# Mutations in an antibody Fv against a YebF-like protein

The target was a YebF-like protein from Enterobacterales.

Target sequence: MNKTGLGLAIALLTMAGLSTAAQAQEQRTAKVAQCAGLQPAEVAAQVKRDFLQNRITRWEADKKLLGTATPIAWVSPDAISGKDQVWQVPLRVRGTRLDTTYHVTLNCNSGEITYGAPQ

Starting Fv, numbered sequentially along each chain: VH: QVQLVQSGAEVKKPGASVKVSCKASGYTFTSSIMHWVRQAPGQGLEWMGRIIPRNGYTKYAPRLQDRVTMTRDTSTSTVYMELSSLRSEDTAVYYCARKSYDTWEPSYYWGQGTTVTVSS VL: DVVMTQSPLSLPVTLGQPASISCKSSQSLTDSDGQSFFNWFQQRPGQSPRRLIYEASNRDSGVPDRFSGSGSGTDFTLKISRVEAEDVGVYYCMQNMHFPLTFGQGTRLEIK

Predicted starting complex, target first:
């Protein structure tokens, strides 16, 4: 249960809005360039670049969790699943404090990218 | 220590199905990829497909897509490969192989292999 | 499907001498970041395969440093600097950039 980012959300929900709301809060959706027609290895590279260049630099909580603003990031192309240009991408990240996985959904038709909470 | 232990040898008739199991231990089952690779006698390696244990998603080799099914049971850390409508050309050793998701502690472990013989 | 073509298919080598195996792919296996999705496997007689090299040039854990991999794009090479008796077996290249994953035909290394 390394999803204990839950704990921060639980601390905020002394009322009713439980960990579920905090988990949804941890997901981050953004727009990137449309990428229809890419092969899995190209999808892997795009997600890795997007994370390193556009996301971790702005995610202060994640930087603290990882212990660095410049973690190692990797996607194995043979671990990518997808259909109809919507890709499920396991992004492995190594920080100085921990290793974690972001489960990323990339819609190459729309350019919508969603990062799950680090797990 | 990482271990992949496969089910025992099988003898089947043409037209039957076979289901091979691969039980994993020594690592977090849902944080890796499981491939299936077969090798006919005296022949090279043929990739059959892979399953992602975390979500159960599969990808199959197009040549086998209509006959192969891969599943997993996270409660027993076991993956299964089922091949239907068996032919003599399916006689082979079937391997499961676990690949890690990362490049800093990469690992690739193979099961001991399961011999499947298809004969009339 | 990406076709992986190995040469030679049979490689007799004198103990202590170098060996070199070529693998050519029908499509580039190197992405725009310079990452190559290319692997070498060894299968000793009667054993399961074992990965030797991943990402074209990185030795897997426990692989002796007499094994080295190189190449990019469509041309890749495995070298053994000094062949030992335990190196007898079949060597396979494999690409994991494109589905389906595909292996080369194998190169049988023998001591002559």
């Amino acid at each position: 249960m390394n999803k204990t980012g839950l704990g921060l959300a639980i601390a905020l929900l002394t009322m009713a809005g439980l960990s579920t709301a905090a988990q949804a809060q941890e997901q981050r959706t953004a727009k990137v360039a449309q990428c229809a027609g890419l092969q899995p290895a190209e999808v892997a590279a795009q997600v890795k670049r997007d994370f390193l260049q556009n996301r971790i630099t702005r995610w202060e909580a994640d930087k603290k969790l990882l212990g660095t603003a410049t973690p190692i990031a990797w996607v194995s192309p043979d671990a990518i699943s997808g259909k109809d240009q919507v890709w499920q991408v396991p992004l492995r990240v190594r920080g100085t404090r921990l290793d974690t996985t972001y489960h990323v959904t990339l819609n190459c038709n729309s350019g919508e990218i969603t990062y799950g909470a680090p797990q | 220590q990482v271990q992949l232990v496969q089910s025992g040898a099988e003898v089947k008739k043409p037209g039957a199905s076979v289901k091979v199991s691969c039980k994993a231990s020594g690592y977090t089952f849902t944080s890796s990829i499981m491939h299936w690779v077969r090798q006919a006698p005296g022949q090279g390696l043929e990739w059959m497909g892979r399953i992602i244990p975390r979500n159960g998603y599969t990808k199959y080799a197009p040549r086998l897509q209509d006959r192969v099914t891969m599943t997993r049971d996270t409660s027993t850390s076991t993956v299964y490969m089922e091949l239907s409508s068996l032919r003599s050309e399916d006689t082979a050793v079937y391997y499961c192989a676990r690949k890690s998701y990362d490049t800093w502690e990469p690992s690739y472990y193979w099961g001991q292999g399961t011999t499947v013989t298809v004969s009339s | 499907d990406v076709v992986m073509t190995q040469s030679p298919l049979s490689l007799p080598v004198t103990l202590g001498q170098p060996a070199s195996i070529s693998c050519k792919s029908s499509q580039s296996l190197t992405d725009s970041d310079g990452q190559s999705f290319f692997n070498w496997f060894q299968q000793r007689p009667g054993q399961s395969p074992r990965r030797l090299i991943y990402e074209a040039s990185n030795r897997d854990s426990g692989v002796p440093d007499r094994f080295s991999g190189s190449g990019s794009g469509t041309d890749f090479t495995l070298k053994i600097s000094r062949v030992e008796a335990e190196d007898v077996g079949v060597y396979y290249c494999m690409q994991n950039m494109h589905f389906p994953l595909t292996f080369g035909q194998g190169t049988r290394l023998e001591i002559k």

All structures and binding outcomes here were predicted by computation, and none came from an assay.

1. The first mutant combined heavy-chain I52V and W104F with light-chain S32I, which improved predicted binding over the starting Fv. Heavy-chain F104 kept the tryptophan's packing against target I72, R92, V93 and R94 and rested against target D99 instead of hydrogen bonding to it, so a smaller ring seemed sufficient. Heavy-chain V52 only grazed target A79, and light-chain I32 gave up the serine's hydrogen bond to target R49. Elsewhere, light-chain N96 gained hydrogen bonds to target S76 and D78. No mutation could be credited alone, and all three were carried forward as the incumbent.

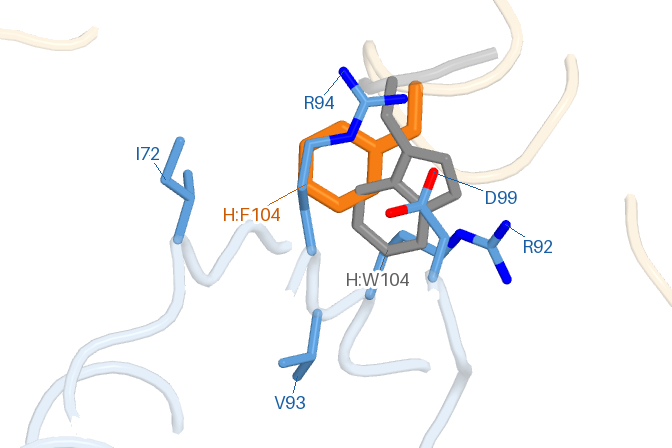
Heavy-chain W104F beside target I72, R92, V93, R94 and D99, with the old binder laid onto the new pose, the old side chain gray, the new one orange and the target residues blue. Throughout, dashed lines are the polar contacts of just the one model drawn; the text goes by what most predictions agree on, which may be fewer bonds.

2. After heavy-chain V52M with light-chain N96M and F99W, predicted binding deteriorated sharply. Heavy-chain M52 packed against target A79, and light-chain W99 covered target P40 and D78 as the phenylalanine had. Light-chain M96 still touched target D78 but lacked the asparagine's hydrogen bonds to it and to target S76. Placing a nonpolar side chain beside a carboxylate was a plausible cost, though the added bulk at the other sites may also have mattered. The incumbent stayed.

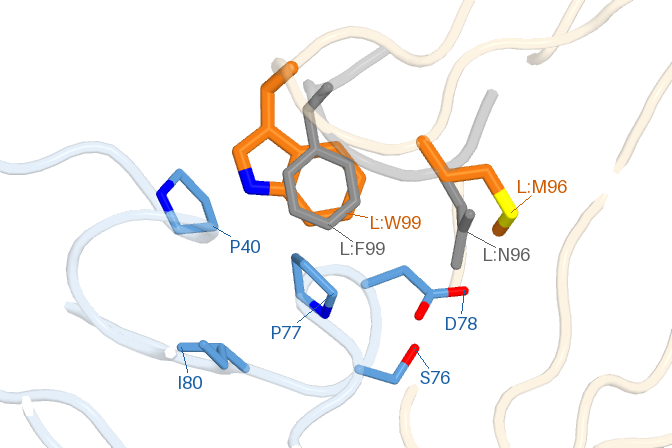
Light-chain F99W and N96M with target P40, S76, P77, D78 and I80.

3. The light-chain Q35N mutant showed better predicted binding and became the incumbent. Shortening this CDR-L1 amide by one methylene preserved its packing against target W74 but removed its hydrogen bond to target K48. Light-chain D33 also stopped packing against that lysine, while heavy-chain R54 gained a hydrogen bond to target Q119. The gain belonged to this single mutation, but the local contacts did not explain it.

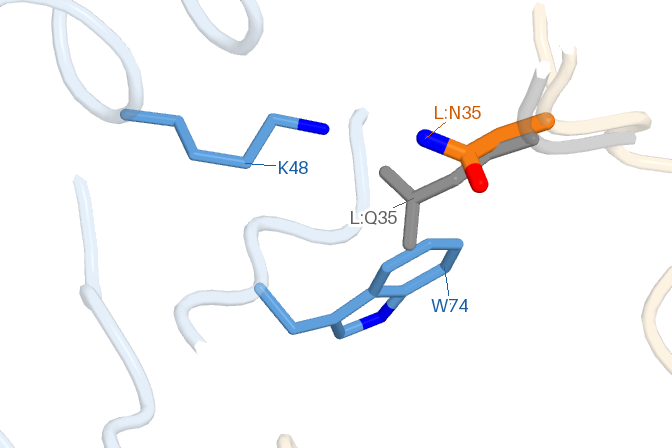
Light-chain Q35N with target K48 and W74.

4. With heavy-chain Y101F and F104G swapped in, the Fv ended up a much weaker binder in the prediction. Heavy-chain F101 kept target P90 and H103 and exchanged target A79 for T101. Heavy-chain G104, having no side chain, abandoned target I72, R92, V93 and R94, and light-chain N35 and F37 came away from target W74. Losing a whole ring probably cost more than losing a hydroxyl, although the two were not separated. Neither mutation was kept.

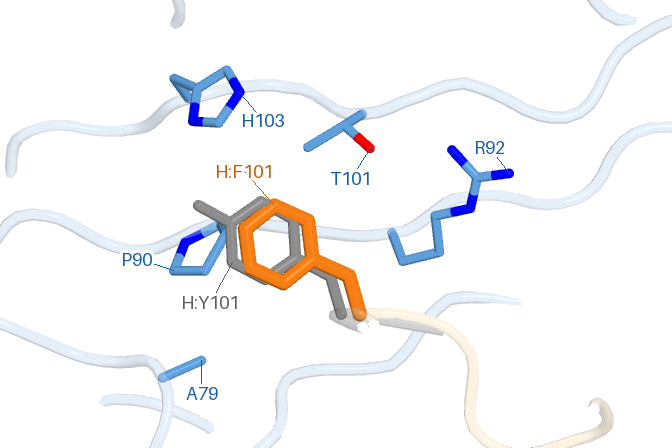
Heavy-chain Y101F with target A79, P90, R92, T101 and H103.

5. Carrying heavy-chain H35F with light-chain L29V and D33G, the Fv formed a modelled interaction far weaker than the incumbent's. Heavy-chain H35 had hydrogen bonded to target D78, whereas F35 found no lasting contact in this mutant. Light-chain G33 lost the aspartate's salt bridge to target K48, and light-chain position 29 stayed off the target as either residue. The missing charge or a looser CDR-L1 could have been responsible, so the result did not establish a need for the histidine. The mutant was dropped.

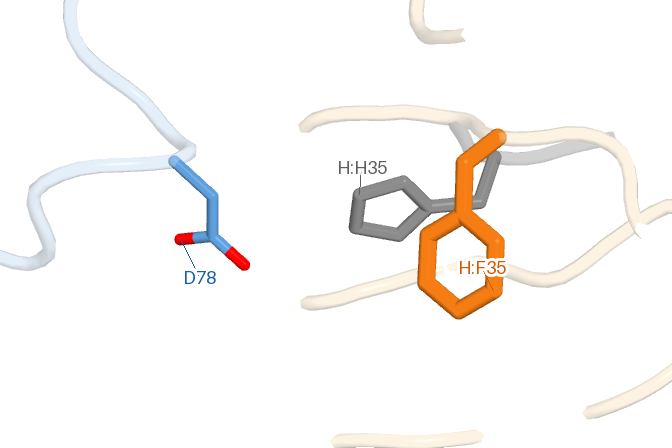
Heavy-chain H35F with target D78.

6. Next came heavy-chain Y57R with light-chain N35P and L101V, which greatly worsened predicted binding. Heavy-chain R57 lay against target S81 and G82 like the tyrosine, but brought a positive charge close to target K83. Light-chain V101 no longer reached target D78, while light-chain P35 still met target W74. Charge repulsion, lost packing and a proline's constraint on the loop were all possible causes. None of these mutations went forward.

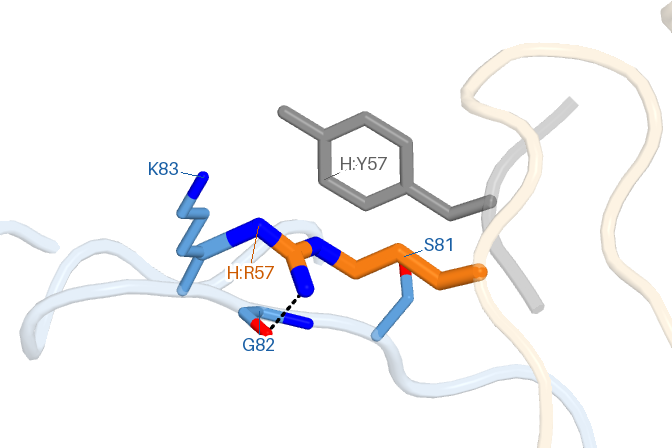
Heavy-chain Y57R with target S81, G82 and K83.

7. Computed binding after light-chain I32S, A56V and F99E deteriorated severely, and the incumbent stood. The complex could not be placed reliably, leaving only the old contacts to interpret. Light-chain I32 had brushed target R49, light-chain A56 had made no consistent contact, and light-chain F99 had covered target P40 and D78. Glutamate was the likeliest culprit, since it replaced an aromatic surface with a negative charge at a position facing an aspartate.

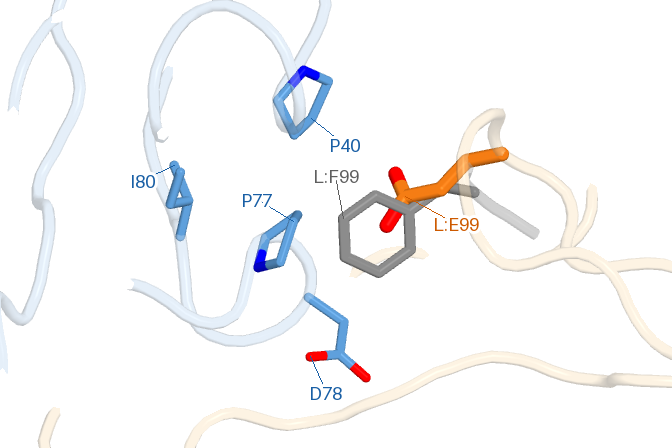
Light-chain F99E with target P40, P77, D78 and I80.

8. The mutant with heavy-chain K99H and D102W and light-chain N96K showed far poorer predicted binding. Heavy-chain H99 hydrogen bonded to target D78 but lost the lysine's salt bridge to it and hydrogen bond to target S76. Heavy-chain W102 packed against target R92 and D99, relieving a like-charge approach to the latter but giving up the salt bridge to the former. Light-chain K96 touched target D78 without the asparagine's hydrogen bond. The new contacts apparently could not replace the polar pairings, and the mutant was set aside.

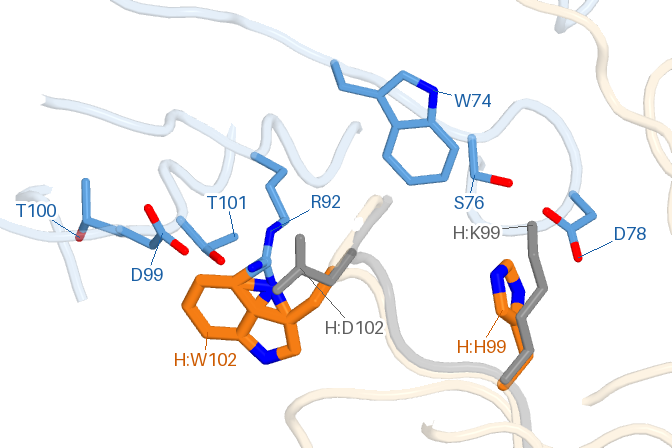
Heavy-chain D102W and K99H with target residues including S76, D78, R92 and D99.

9. Swapping in light-chain F99N alone left a much weaker predicted binder, which was not kept. The ring had rested on target P40 and D78, and the small polar asparagine held neither. Other contacts went too, including the salt bridge from light-chain D33 to target K48 and the packing of light-chain F37 against target W74. This isolated the value of the phenylalanine, whose flat face suited the proline ring and probably helped seat the light chain.

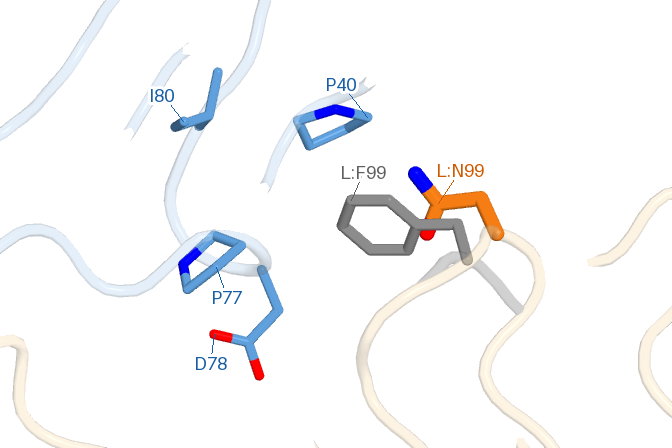
Light-chain F99N with target P40, P77, D78 and I80.

10. Bearing heavy-chain R50F and T103V with light-chain I32Y, the Fv was predicted to interact far more weakly than the incumbent, and no dependable arrangement of the complex emerged. Heavy-chain R50 had hydrogen bonded to the backbone of target D78 and I80, which a phenylalanine side chain could not do. That was a reasonable suspect, but heavy-chain T103 had touched target W74, and light-chain Y32 added bulk at a position near target R49. The cause remained unresolved and the incumbent unchanged.

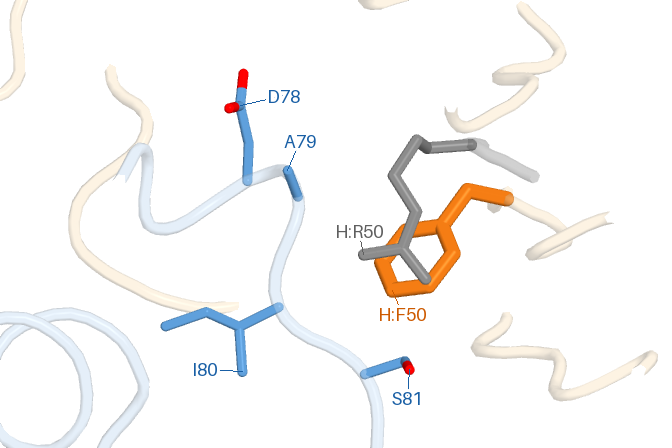
Heavy-chain R50F with target D78, A79, I80 and S81.

11. Heavy-chain N55D and D102M followed, and together they markedly worsened computed binding. Heavy-chain D55 retained the hydrogen bond to target S81. Heavy-chain M102 only skimmed target R92 and T101, where the aspartate had packed against the arginine and paired with its charge. Loss of that salt bridge seemed the simpler explanation, although the new negative charge in CDR-H2 could have contributed. Both mutations were discarded.

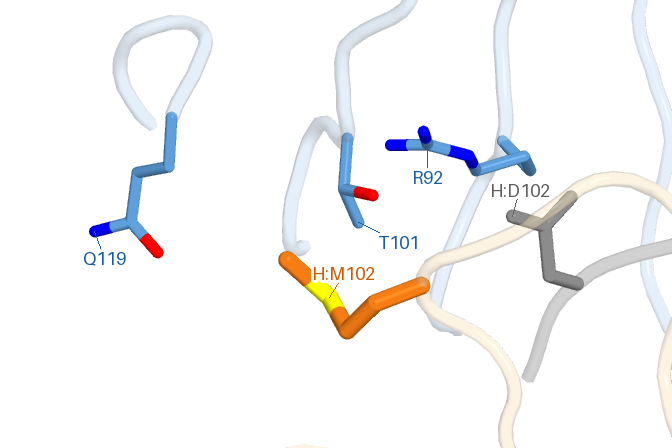
Heavy-chain D102M with target R92, T101 and Q119, the old binder superimposed on the new pose.

12. Following heavy-chain K99D and D102M with light-chain I32S, predicted binding fell steeply. Heavy-chain D99 put a negative charge beside target D78 in place of a salt bridge, and heavy-chain H35 lost its hold on that same residue. Heavy-chain M102 made a backbone hydrogen bond to target R92 and touched target T101, but offered no charge. Light-chain S32 recovered its hydrogen bond to target R49, apparently too little to offset the charge changes. The incumbent was retained.

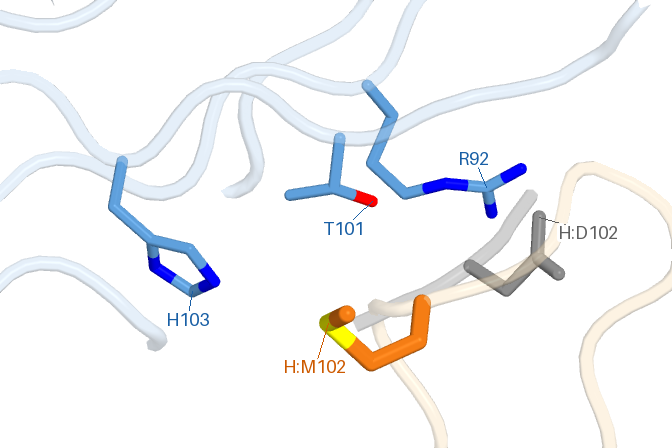
Heavy-chain D102M with target R92, T101 and H103, the old binder superimposed on the new pose.

13. The heavy-chain H35F and Y108F mutant showed better modelled binding and replaced the incumbent. Heavy-chain F35 packed against target D78 without the histidine's hydrogen bond, and heavy-chain position 108 had no persistent target contact before or after. Heavy-chain Y101 traded target H103 for R92, and heavy-chain D102 no longer sat close to the like charge of target D99. The benefit may therefore have been indirect, and neither mutation was isolated. Since H35F was accommodated here, the light-chain mutations became the likelier cause of the loss in mutant 5.

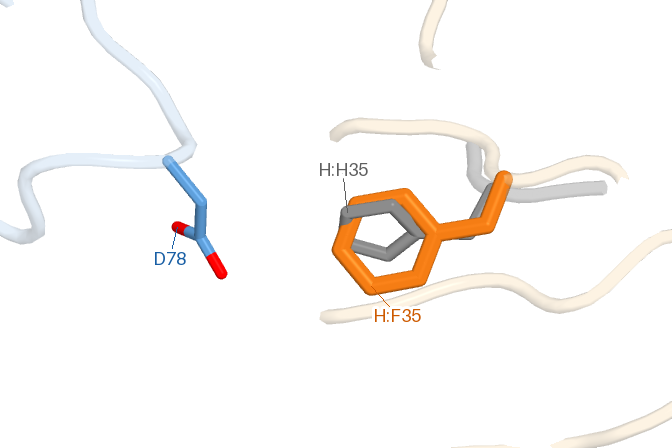
Heavy-chain H35F beside target D78.

14. Once heavy-chain F35I, R54S and F104G were swapped in, the Fv was expected to be a far weaker binder. Heavy-chain I35 lost target D78, and heavy-chain S54 lost the arginine's packing and hydrogen bond with target H103. Heavy-chain G104 made only a backbone hydrogen bond to target D99, where the ring had covered a broad patch. As in mutant 4, light-chain N35 and F37 also left target W74, suggesting that the ring supported its neighbors' contacts. These mutations were not adopted.

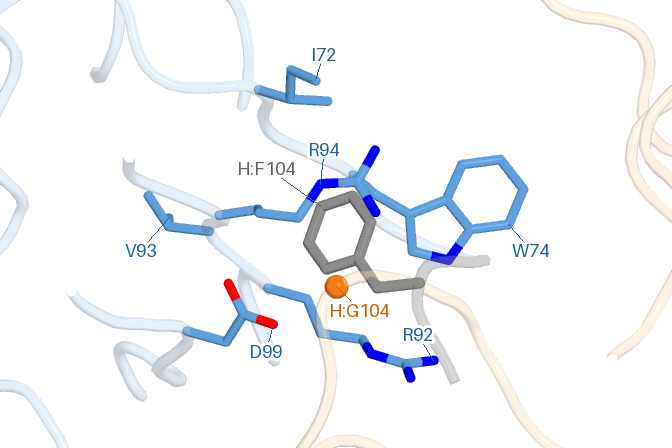
Heavy-chain F104G with target I72, W74, R92, V93, R94 and D99.

15. Carrying light-chain N96R alone, the Fv formed a predicted interaction much weaker than the incumbent's. The arginine replaced the asparagine's hydrogen bond to target D78 with a salt bridge and added a hydrogen bond to target S76, while heavy-chain Y101 lost target R92. These contacts did not account for so large a drop. With heavy-chain R50 and K99 already at target D78, another bulky cation may have been crowded or costly to bury. The asparagine was kept.

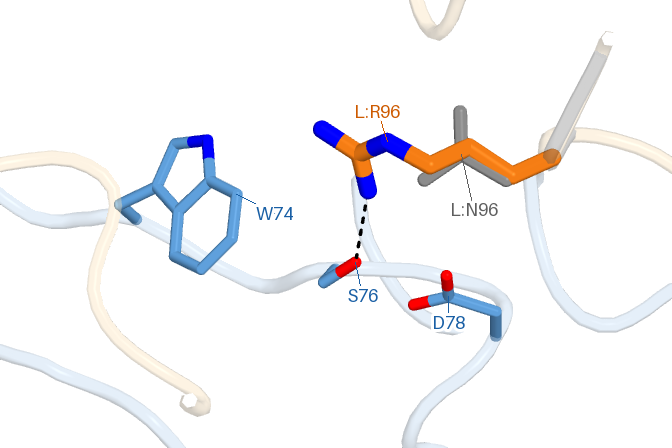
Light-chain N96R with target W74, S76 and D78.

16. Heavy-chain N55P and T103I were combined with light-chain N96T, which worsened predicted binding, though less drastically. Heavy-chain P55 lost the hydrogen bond to target S81, and neighboring heavy-chain R54 left target H103, perhaps because proline reshaped CDR-H2. Heavy-chain I103 still packed against target W74. Light-chain T96 touched target D78 but no longer hydrogen bonded to it. A new hydrogen bond from heavy-chain R50 to target S81 apparently did not compensate, and the incumbent remained.

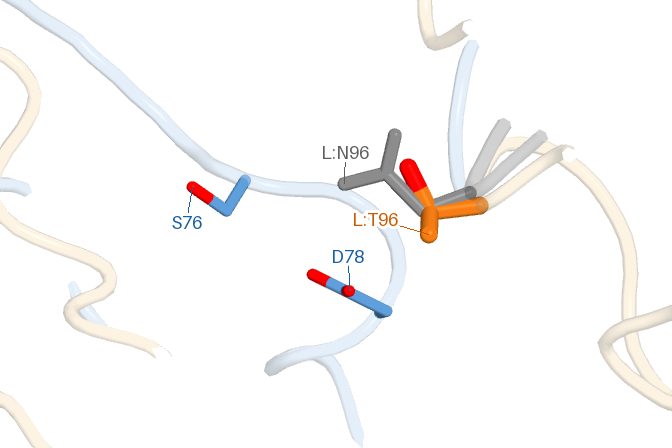
Light-chain N96T with target S76 and D78.

The best design overall was mutant 13, which carried heavy-chain H35F, I52V, W104F and Y108F with light-chain S32I and Q35N. It was predicted to bind far better than the starting Fv, and its interface was modelled with confidence.

Final Fv: VH: QVQLVQSGAEVKKPGASVKVSCKASGYTFTSSIMFWVRQAPGQGLEWMGRIVPRNGYTKYAPRLQDRVTMTRDTSTSTVYMELSSLRSEDTAVYYCARKSYDTFEPSFYWGQGTTVTVSS VL: DVVMTQSPLSLPVTLGQPASISCKSSQSLTDIDGNSFFNWFQQRPGQSPRRLIYEASNRDSGVPDRFSGSGSGTDFTLKISRVEAEDVGVYYCMQNMHFPLTFGQGTRLEIK

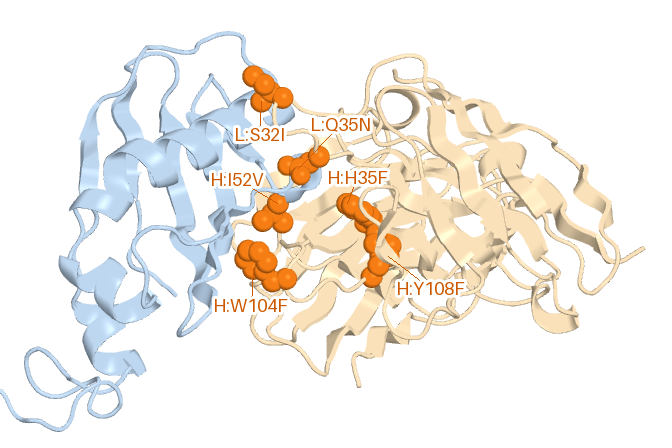
The whole final complex, with the target pale blue, the binder pale orange and the side chains that differ from the start as orange spheres.

The predictions favored a binder that enclosed target D78 with both polar and nonpolar side chains. The firmest evidence, from single mutations, supported an aromatic ring at light-chain 99, also covering target P40, and a small neutral amide at light-chain 96. Combined mutations suggested keeping heavy-chain K99 for its salt bridge, heavy-chain R50 for its hydrogen bonds to the target backbone, and light-chain L101 for its reach. Phenylalanine was accommodated at heavy-chain 35.

Around target I72, W74 and R92 to R94, the favored designs had phenylalanine at heavy-chain 104, aspartate at heavy-chain 102 facing target R92, and asparagine in preference to glutamine at light-chain 35. They also retained light-chain D33 opposite target K48, and heavy-chain R54 and N55 opposite target H103 and S81, although none of those three was tested alone.

The predictions disfavored acidic residues facing target D78, long side chains at light-chain 96, a positive charge beside target K83, and removal of the ring at light-chain 99 or heavy-chain 104. Several of these warnings rested on combined mutations. The predicted gains came from modest substitutions that preserved those rings and the charge pairing at target D78, even when a hydrogen bond was given up.